Side-chain swaps in an antibody Fv against RssC

The target was the sigma S-regulator RssC of the Klebsiella/Raoultella group: MKWTVLNTIICPHSGVAFSSICGLRFLKFIVWYEADILLIPGESMKLYSSKVLINNKYHFFKVYNIATYSDTQWESLRERPSCPS

The starting Fv, with heavy (H:) and light (L:) chains each numbered sequentially and target residues left unprefixed, was: VH: QVQLVQSGAEVKKPGSSVKVSCKASGGTFSYYAISWVRQAPGQGLEWMGWIIPSSGRTNYAQKFQGRVIITADESSNTAYMELNSLKSEDTAVYYCAKGGARDSGYYVEISRFYFAIWGQGTMVTVSS VL: DIVLTQTPLSLPVSLGDQASISCRSSQSLLDSNGNSQLHWYLQKPGQSPKLLIYKGSALASGVPDRFSGSGSGTDFTLKISRVEAEDLGVYFCSQGVKVNNFTFGAGTKLELK

This is the structural model for those sequences.
């Protein structure tokens, strides 16, 4: 399934990033991952458990968590970026 | 905040290559999209490509595909743009640029859609 | 490539005039978040471009409120309510909707009559 990256926030001290992504017009998620591969807003990708496909190339990709998107959750992350927690 | 300082002007002969550096300070470099944009004398702006230093991923404009190589060295907080097989038409000022971001001190909100921070530019002159 | 067409290419003004610059896109500039990814820069002679307006209408930090941006989709306008001497230079619109396709308009030179 193809996803589009909407927004990305990086916690530079911990090396954790989190991105909002959109698949079907009604489905959005938040993904927490290791920032050594950084999802950039506007990118199209396919997600797997340990890798991501971008521009027909696989990149190893460590996902810490995935959750259903909400505006409240996203804004809470922006206000208090609990990257370690 | 983040400043981008570029290497000095260069004079090159046709057929040679040039490598321009762009050093970032005032924050982490690794997680930003760093773009290269050029401007020929009296002309408009032309985007060449970007790099994500943390992964080394690049995207190039079709016009420059095969001639441009963008790299980054995270340890020195420096990005590089190398342009090969130079022609007189490559005479231009070359800018590095960083997208706008909200930097709260705790996190960076990534944007690559526009260029909020520009280097001072590097003049590259290609003449025989 | 998305083509941006600026009009006019040269805009002679007197100080204190209102100025209006148009940028038209060959394709919609709405991104997946619903933002219009059309941005405006001013380049003064001998300087790097500086961001004035992003996402169609948002003023960049330090930009006076005599500048405004409007429009959506494909048609965008930058306005200066009262031109000052420091506003003279070349104005560029830009877009970066697709990650591998950034383009700029040809520029509009704002100059004294």
């Amino acid at each position: 399934m193809k996803w589009t990256v909407l927004n990305t926030i990086i916690c530079p001290h911990s090396g954790v990033a989190f991105s909002s992504i959109c698949g079907l017009r009604f489905l959005k998620f938040i993904v927490w991952y290791e920032a050594d591969i950084l999802l950039i807003p506007g990118e199209s990708m396919k997600l797997y458990s340990s890798k991501v496909l971008i521009n027909n190339k696989y990149h190893f990709f460590k996902v810490y968590n995935i959750a259903t998107y909400s505006d409240t959750q996203w804004e809470s992350l922006r206000e208090r970026p609990s990257c370690p927690s | 905040q983040v400043q981008l300082v570029q290497s000095g002007a260069e004079v090159k002969k046709p057929g040679s290559s040039v490598k321009v550096s762009c050093k970032a300070s005032g924050g982490t470099f690794s997680y930003y999209a760093i773009s290269w944009v050029r401007q020929a004398p009296g002309q408009g702006l032309e985007w060449m490509g970007w790099i994500i230093p943390s992964s080394g991923r690049t995207n190039y404009a079709q016009k420059f595909q095969g001639r441009v190589i963008i790299t980054a060295d995270e340890s020195s907080n420096t990005a590089y743009m190398e342009l090969n097989s130079l022609k007189s038409e490559d005479t231009a000022v070359y800018y590095c640029a960083k997208g706008g971001a909200r930097d709260s001190g705790y996190y960076v909100e990534i944007s690559r859609f526009y260029f909020a921070i520009w280097g001072q530019g590097t003049m590259v002159t290609v003449s025989s | 490539d998305i083509v941006l067409t600026q009009t006019p290419l040269s805009l002679p003004v007197s100080l204190g005039d209102q100025a209006s610059i148009s940028c038209r896109s060959s394709q919609s500039l709405l991104d997946s978040n619903g933002n219009s990814q059309l941005h405006w820069y001013l380049q003064k002679p001998g300087q790097s471009p500086k961001l004035l307006i992003y996402k169609g209408s948002a003023l960049a930090s330090g930009v006076p409120d005599r500048f405004s941006g409007s429009g959506s989709g494909t048609d965008f306008t930058l306005k200066i309510s009262r031109v000052e001497a420091e506003d003279l230079g070349v104005y560029f619109c830009s877009q970066g909707v697709k990650v591998n396709n950034f383009t700029f308009g040809a520029g509009t030179k704002l100059e004294l009559k």

Every structure and outcome here came from computer prediction, not from measurement.

Variant 1. We began with H:Y31G/H:S55A/H:Y106F/H:F113D. H:Y31 lay against I10, P12 and A35, and H:F113 against P41, while H:S55 and H:Y106 only grazed the target. Relative to the running best, the starting design, these swaps made a much poorer predicted binder. H:A55 reached L38 and H:F106 met P81 and S82, but H:G31 hardly reached I10 and H:D113 lost contact. Removing two aromatic rings from nonpolar surfaces probably outweighed the gains.

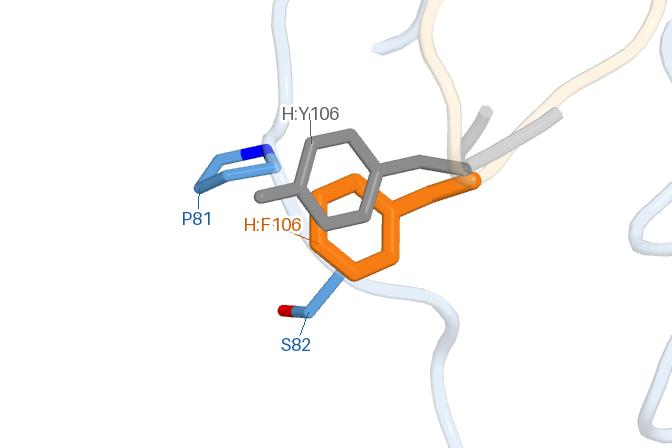
H:Y106F is shown beside P81 and S82, with the old side chain gray, the new one orange and target residues blue. Dashes in these pictures mark polar contacts in a single prediction; the text goes by what most predictions agree on, which may be fewer bonds.

Variant 2. Next came H:E109L/L:V99G. In CDR-H3, H:E109 rested on I9 and formed a salt bridge with R78; in CDR-L3, L:V99 covered G42 and E43. The pair greatly weakened predicted binding. No reliable bound arrangement emerged, so the lost charge and the more flexible glycine both remained possible causes.

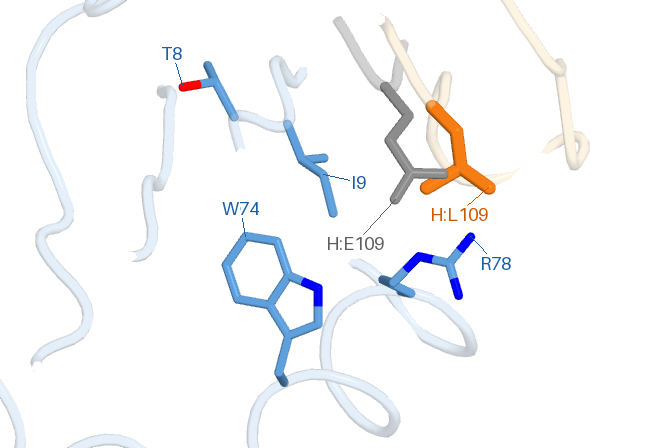
H:E109L is overlaid on the earlier design's pose, near T8, I9, W74 and R78.

Variant 3. H:R102Q/H:E109H replaced two charges near R78: the like-charged H:R102 and the salt-bridging H:E109. Predicted binding held about level, and the starting design stayed. H:Q102 made no lasting contact, and H:H109 kept only I9. Relief of a repulsion may have offset the loss of an attraction, or perhaps neither mattered much.

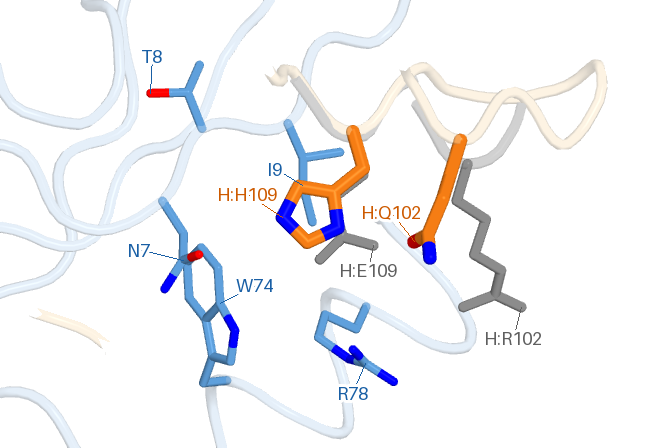
H:R102Q/H:E109H is shown with N7, T8, I9, W74 and R78.

Variant 4. H:Y31I/H:V108S changed two residues lying against I10, with H:V108 also hydrogen-bonded to it backbone to backbone. Introducing them sharply decreased computed affinity. The complex could not be modelled with confidence. Both swaps reduced side-chain bulk, plausibly leaving too little nonpolar cover for I10.

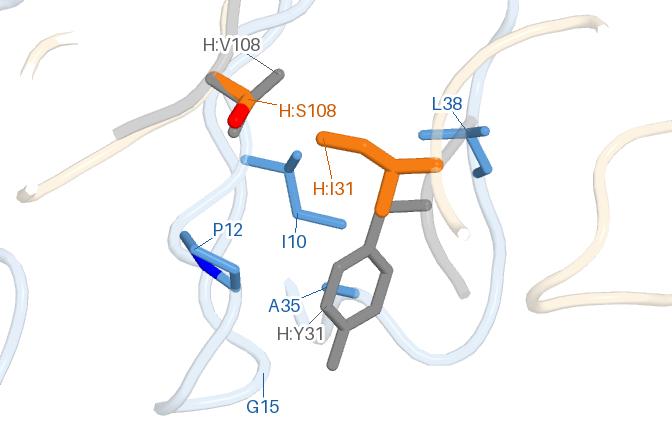
H:Y31I/H:V108S is shown with I10, P12, G15, A35 and L38.

Variant 5. H:V108I/L:S32I changed the same valine at I10, along with a CDR-L1 serine that brushed T4 and L6. This variant was expected to bind far more strongly, and it became the running best. H:I108 kept the backbone bond and extended to P12, while L:I32 settled against T4, L6 and C22. The added hydrophobic contact, from either swap or both, apparently outweighed losing the H:R57 contact with I37 and the H:Y107 hydrogen bond to R78.

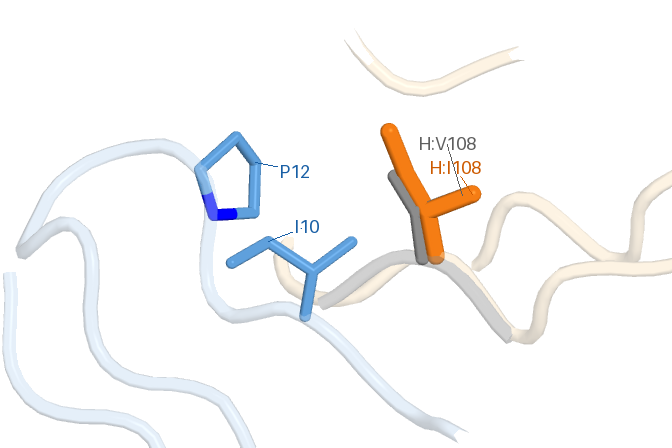
H:V108I is shown beside I10 and P12.

Variant 6. Then came H:I110F/H:S111T/L:K98R/L:V99A. H:I110 paired with the T8 backbone and touched I10, L38 and P41; L:V99 sat on G42 and E43; the other two had no stable partner. Relative to the running best, the set made a better predicted binder and was carried forward. H:F110 retained T8, I10 and P41, H:T111 and L:R98 made glancing contacts, and L:A99 gained a backbone hydrogen bond with G42. Further hydrogen bonds joined H:E109 to W74, H:R112 to L6 and L:N33 to K28. The smaller alanine may have let its loop approach more closely, though no swap was tested alone.

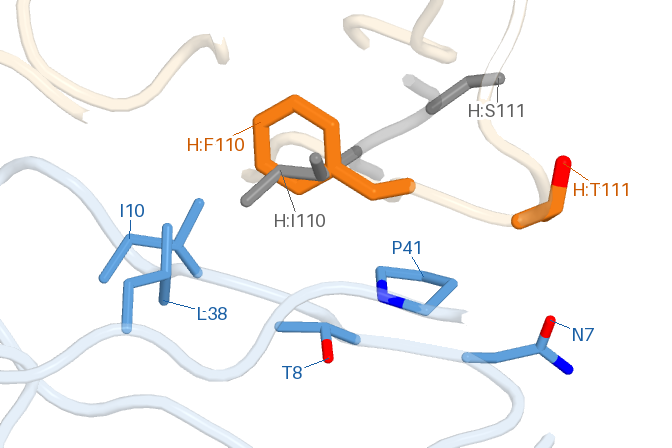
H:I110F/H:S111T is shown with N7, T8, I10, L38 and P41.

Variant 7. H:I52Q/H:Y107A replaced a CDR-H2 isoleucine on I40 and a CDR-H3 tyrosine against I9, R78 and C83. These swaps greatly weakened modelled binding. H:Q52 kept I40 and hydrogen-bonded to the L38 backbone, but H:A107 reached only P81, and neighbouring loop residues lost hydrogen bonds to R78, W74 and L6. Emptying the tyrosine's space probably unsettled CDR-H3.

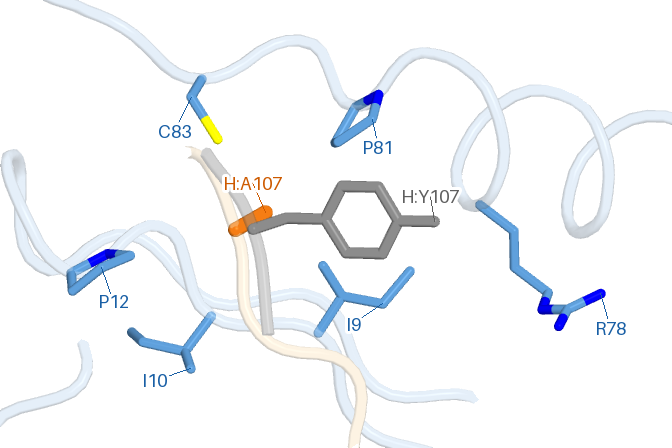
H:Y107A is shown with I9, I10, P12, R78, P81 and C83.

Variant 8. H:G105E/L:N33Y changed a CDR-H3 glycine with no lasting contact and the CDR-L1 asparagine bonded to K28. Predicted binding worsened severely. The binder could not be placed reliably; the tyrosine may have crowded a compact polar site, or the heavy loop may have needed glycine's flexibility.

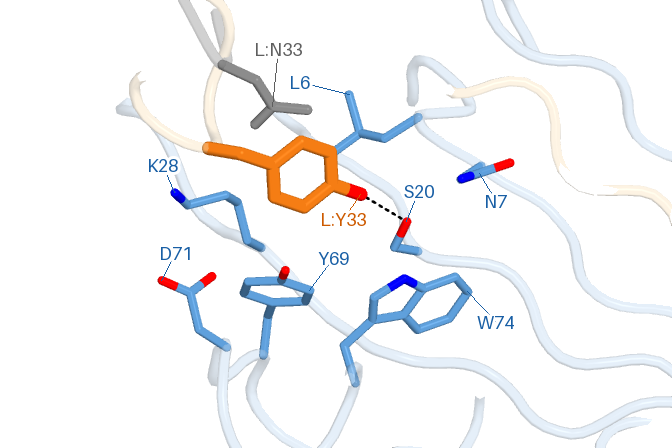
L:N33Y is shown among L6, N7, S20, K28, Y69, D71 and W74.

Variant 9. In H:T111V/L:R98K, the outgoing threonine skimmed L6, N7 and P41, and the arginine skimmed G42. Introducing the pair decreased predicted affinity by a wide margin. H:V111 had no stable contact, L:K98 still brushed G42, and the hydrogen bonds to W74, L6 and K28 vanished despite added packing elsewhere. The threonine hydroxyl might have supported the loop's shape, but the direct contacts did not explain so large a drop.

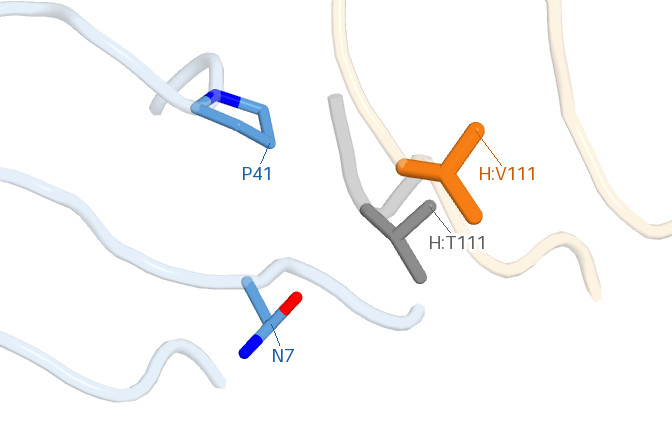
H:T111V is shown beside N7 and P41.

Variant 10. H:R57V/H:T111Q changed that lightly engaged threonine and a CDR-H2 arginine that bonded to the L38 backbone, salt-bridged E43 and leaned on H59. The variant was expected to bind far more weakly than the running best. It gave no dependable complex. Valine could supply neither of the arginine's polar interactions, a likely cost, though the longer glutamine may also have contributed.

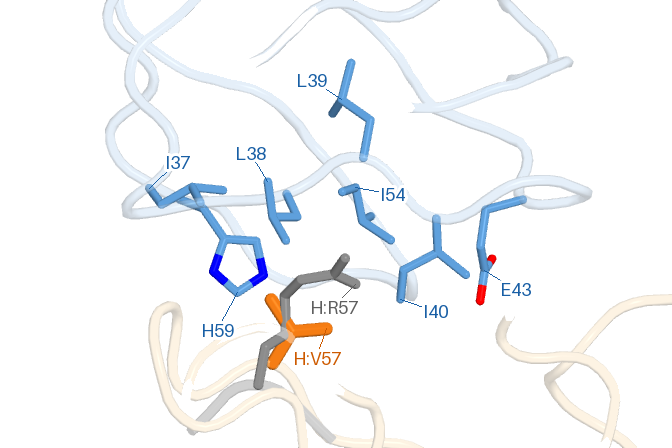
H:R57V is shown with I37, L38, L39, I40, E43, I54 and H59.

Variant 11. H:F113Y/L:R98K altered a CDR-H3 ring resting on I40 and the arginine grazing G42. Relative to the running best, this made a much poorer predicted binder. H:Y113 shifted to P41 and L:K98 lost contact; H:W50 left E43, and the bonds from H:Y106 to R78 and H:E109 to W74 disappeared. The added hydroxyl may have displaced the ring, but L:R98K, shared with variant 9, was also a suspect.

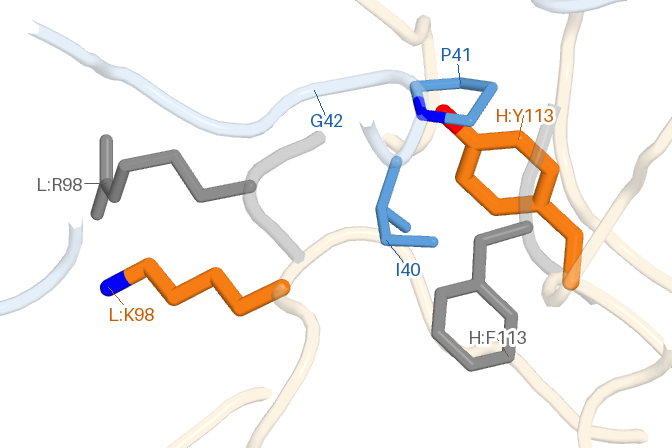
H:F113Y/L:R98K is shown with I40, P41 and G42.

Variant 12. H:Y107E/H:I108L changed adjacent residues, the first against I9, R78 and C83, the second paired with I10. Together they greatly weakened computed binding. The resulting geometry was uncertain. Glutamate might seem a natural partner for R78, but it probably suited the nonpolar I9 and C83 poorly, and leucine's different branching may have fitted I10 less well.

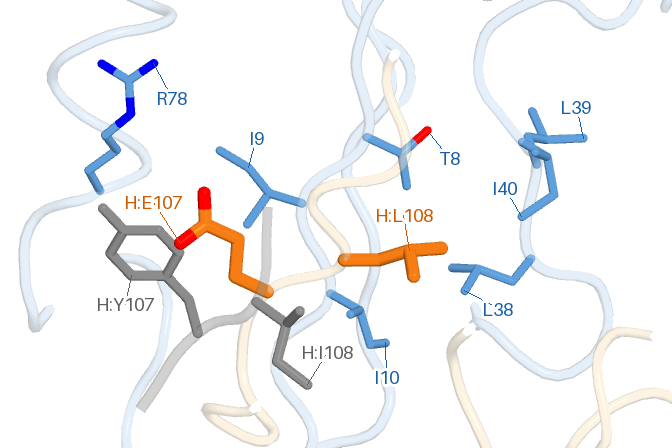
H:Y107E/H:I108L is overlaid on the earlier design's pose, with T8, I9, I10, L38, L39, I40 and R78.

Variant 13. H:Y31S/H:Y107L replaced two tyrosines, one in CDR-H1 covering I10, P12 and L38, the other against I9, R78 and C83. Modelled binding worsened sharply. No trustworthy placement was found. Serine was probably too small to cover the first patch, echoing variants 1 and 4, although leucine's share could not be separated.

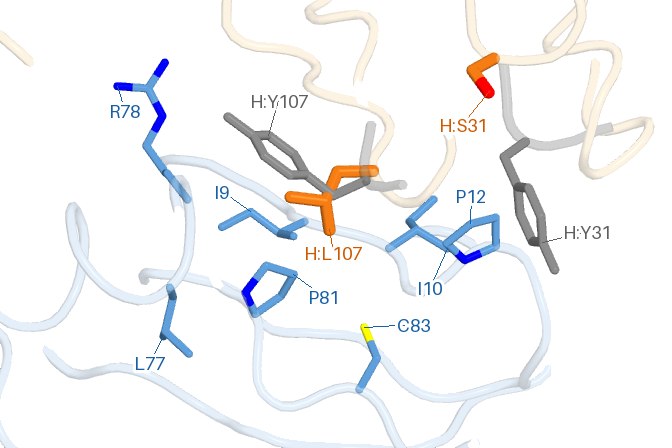
H:Y31S/H:Y107L is shown with I9, I10, P12, L77, R78, P81 and C83.

Variant 14. H:R57L/H:R102W/L:I32W/L:A99Q spanned four loops. H:R57 held L38, E43 and H59; H:R102 sat near R78; L:I32 touched L6, C22 and F26; and L:A99 lay on G42 and E43. Introducing the set greatly decreased predicted affinity. The new contacts could not be read reliably, but a lost salt bridge and added bulk at close-fitting sites were plausible causes.

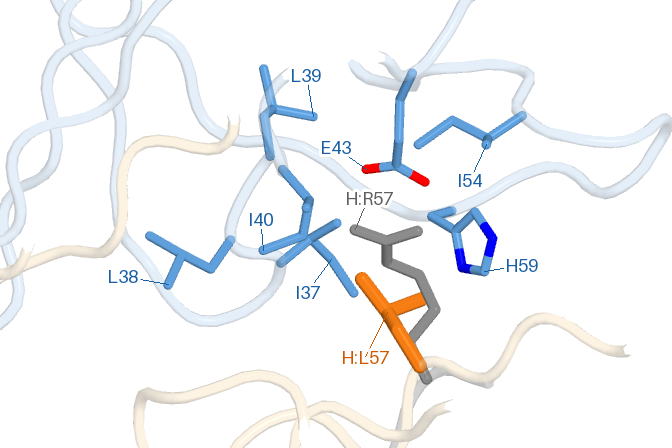
H:R57L is overlaid on the earlier design's pose, near I37, L38, L39, I40, E43, I54 and H59.

Variant 15. Before H:S55D/H:Y106G/L:V97L/L:A99V, H:Y106 bonded to the R78 backbone and rested on R80, L:A99 bonded to G42, and the other two made faint contacts. The variant was expected to show far weaker binding than the running best. H:D55 gained I37 and a bond to L38, but H:G106 merely brushed P12, L:L97 had no steady partner, and L:V99 lost the G42 bond. Losing those holds on the target backbone likely cost more than the aspartate returned.

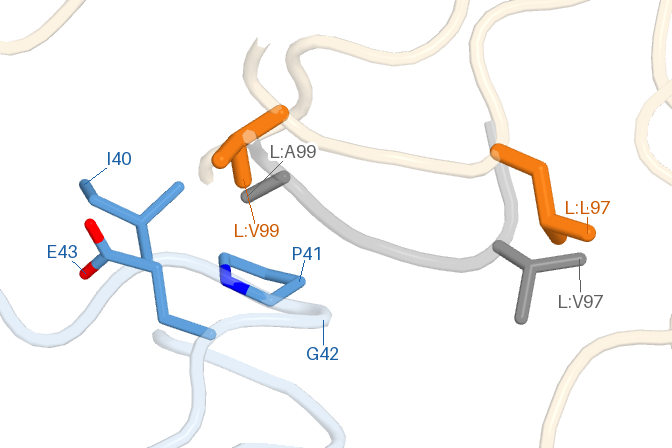
L:V97L/L:A99V is shown with I40, P41, G42 and E43.

Variant 16. H:Y107M/H:R112A replaced the tyrosine against I9, R78 and C83 and an arginine bonded to the L6 backbone. Relative to the running best, the pair made a better predicted binder and was kept. H:M107 preserved the tyrosine's partners, while H:A112 just grazed P41. H:W50 gained I40, H:I108 gained P12, and H:F110 traded packing at I10 for T8, although hydrogen bonds to R78 and W74 were lost. Flexible methionine, smaller alanine or both may have let the loops settle more snugly.

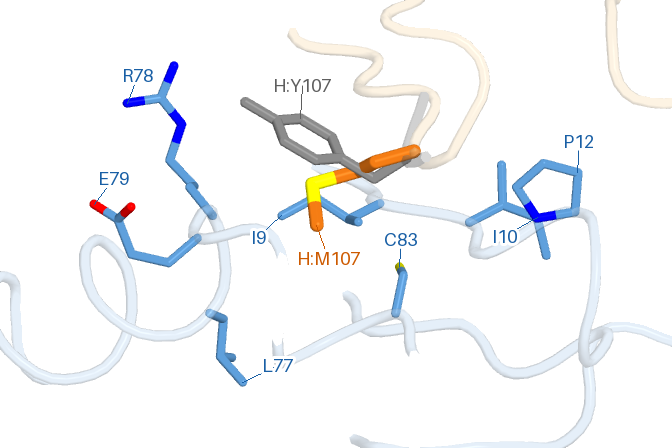
H:Y107M is shown with I9, I10, P12, L77, R78, E79 and C83.

Variant 17. Next was H:R102I/H:Y106E/H:F110E/L:R98H. H:R102 lay near R78, H:Y106 on R80, H:F110 on T8 and P41, and L:R98 at the edge of G42. These swaps greatly weakened predicted binding. H:E110 kept the T8 backbone bond without the ring's packing, the other new residues made little or no contact, and H:Y31 left L38 while H:I108 left P12. Putting a charge on a largely nonpolar surface was a likely contributor.

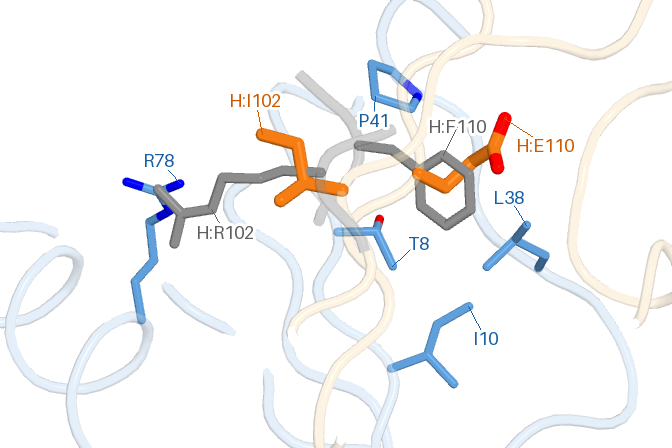
H:R102I/H:F110E is shown with T8, I10, L38, P41 and R78.

Variant 18. H:I52Y/H:F110N changed the isoleucine on I40 and the phenylalanine on T8 and P41. Computed binding worsened greatly. H:Y52 touched L38 and I40, and H:N110 retained the backbone bond and P41, but its packing against T8 was gone, as was the H:W50 contact with E43. Asparagine probably buried less nonpolar surface, though these modest changes only partly explained the drop.

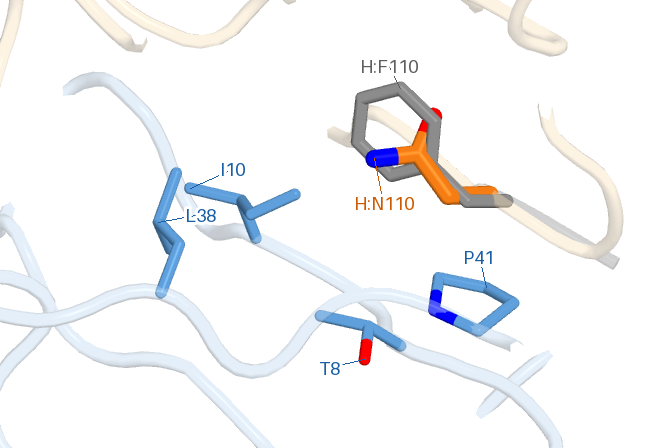
H:F110N is shown with T8, I10, L38 and P41.

The overall best was variant 16, which also carried the swaps of variants 5 and 6: VH: QVQLVQSGAEVKKPGSSVKVSCKASGGTFSYYAISWVRQAPGQGLEWMGWIIPSSGRTNYAQKFQGRVIITADESSNTAYMELNSLKSEDTAVYYCAKGGARDSGYMIEFTAFYFAIWGQGTMVTVSS VL: DIVLTQTPLSLPVSLGDQASISCRSSQSLLDINGNSQLHWYLQKPGQSPKLLIYKGSALASGVPDRFSGSGSGTDFTLKISRVEAEDLGVYFCSQGVRANNFTFGAGTKLELK

It differed from the start by H:Y107M/H:V108I/H:I110F/H:S111T/H:R112A/L:S32I/L:K98R/L:V99A. Its interface was modelled with confidence, and its predicted binding was far stronger than the starting design's.

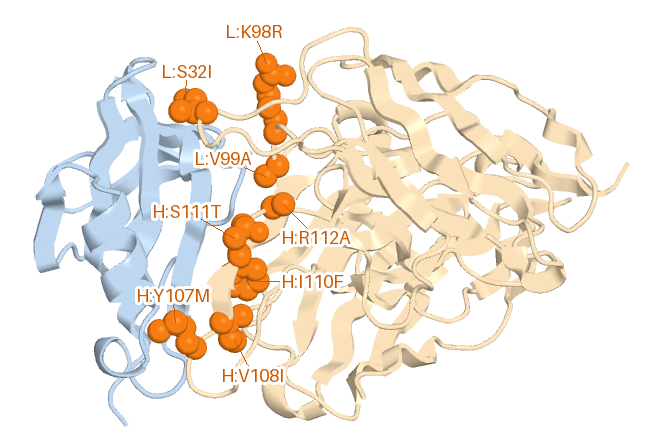
The whole final complex is shown with the target pale blue, the binder pale orange and side chains that differ from the start as orange spheres.

So what did this target want from a binder? The predictions favored a CDR-H3 that paired its backbone with I10 and T8 through H:108 and H:110, with hydrophobic side chains there, isoleucine and phenylalanine in the best design. They favored methionine or tyrosine at H:107 against I9, R78 and C83, tyrosine at H:31 over I10 and P12, and nonpolar cover for I40 from H:W50, H:I52 and H:F113. Around that core, the preferred design had H:R57 pairing with E43, H:Y106 on R80, L:I32 against C22, L:N33 bonding to K28, and a small alanine at L:99 beside G42. H:E109 paired with R78, but was replaceable when H:R102 was neutralized too.

The predictions disfavored variants that removed the H:31 ring or the H:57 arginine, put small or charged residues at H:107, made H:108 or H:110 polar, or enlarged L:A99. Even conservative swaps involving the lightly engaged H:T111 and L:R98 accompanied large losses. Because every variant combined swaps, these preferences were firmer for the combinations than for any single position.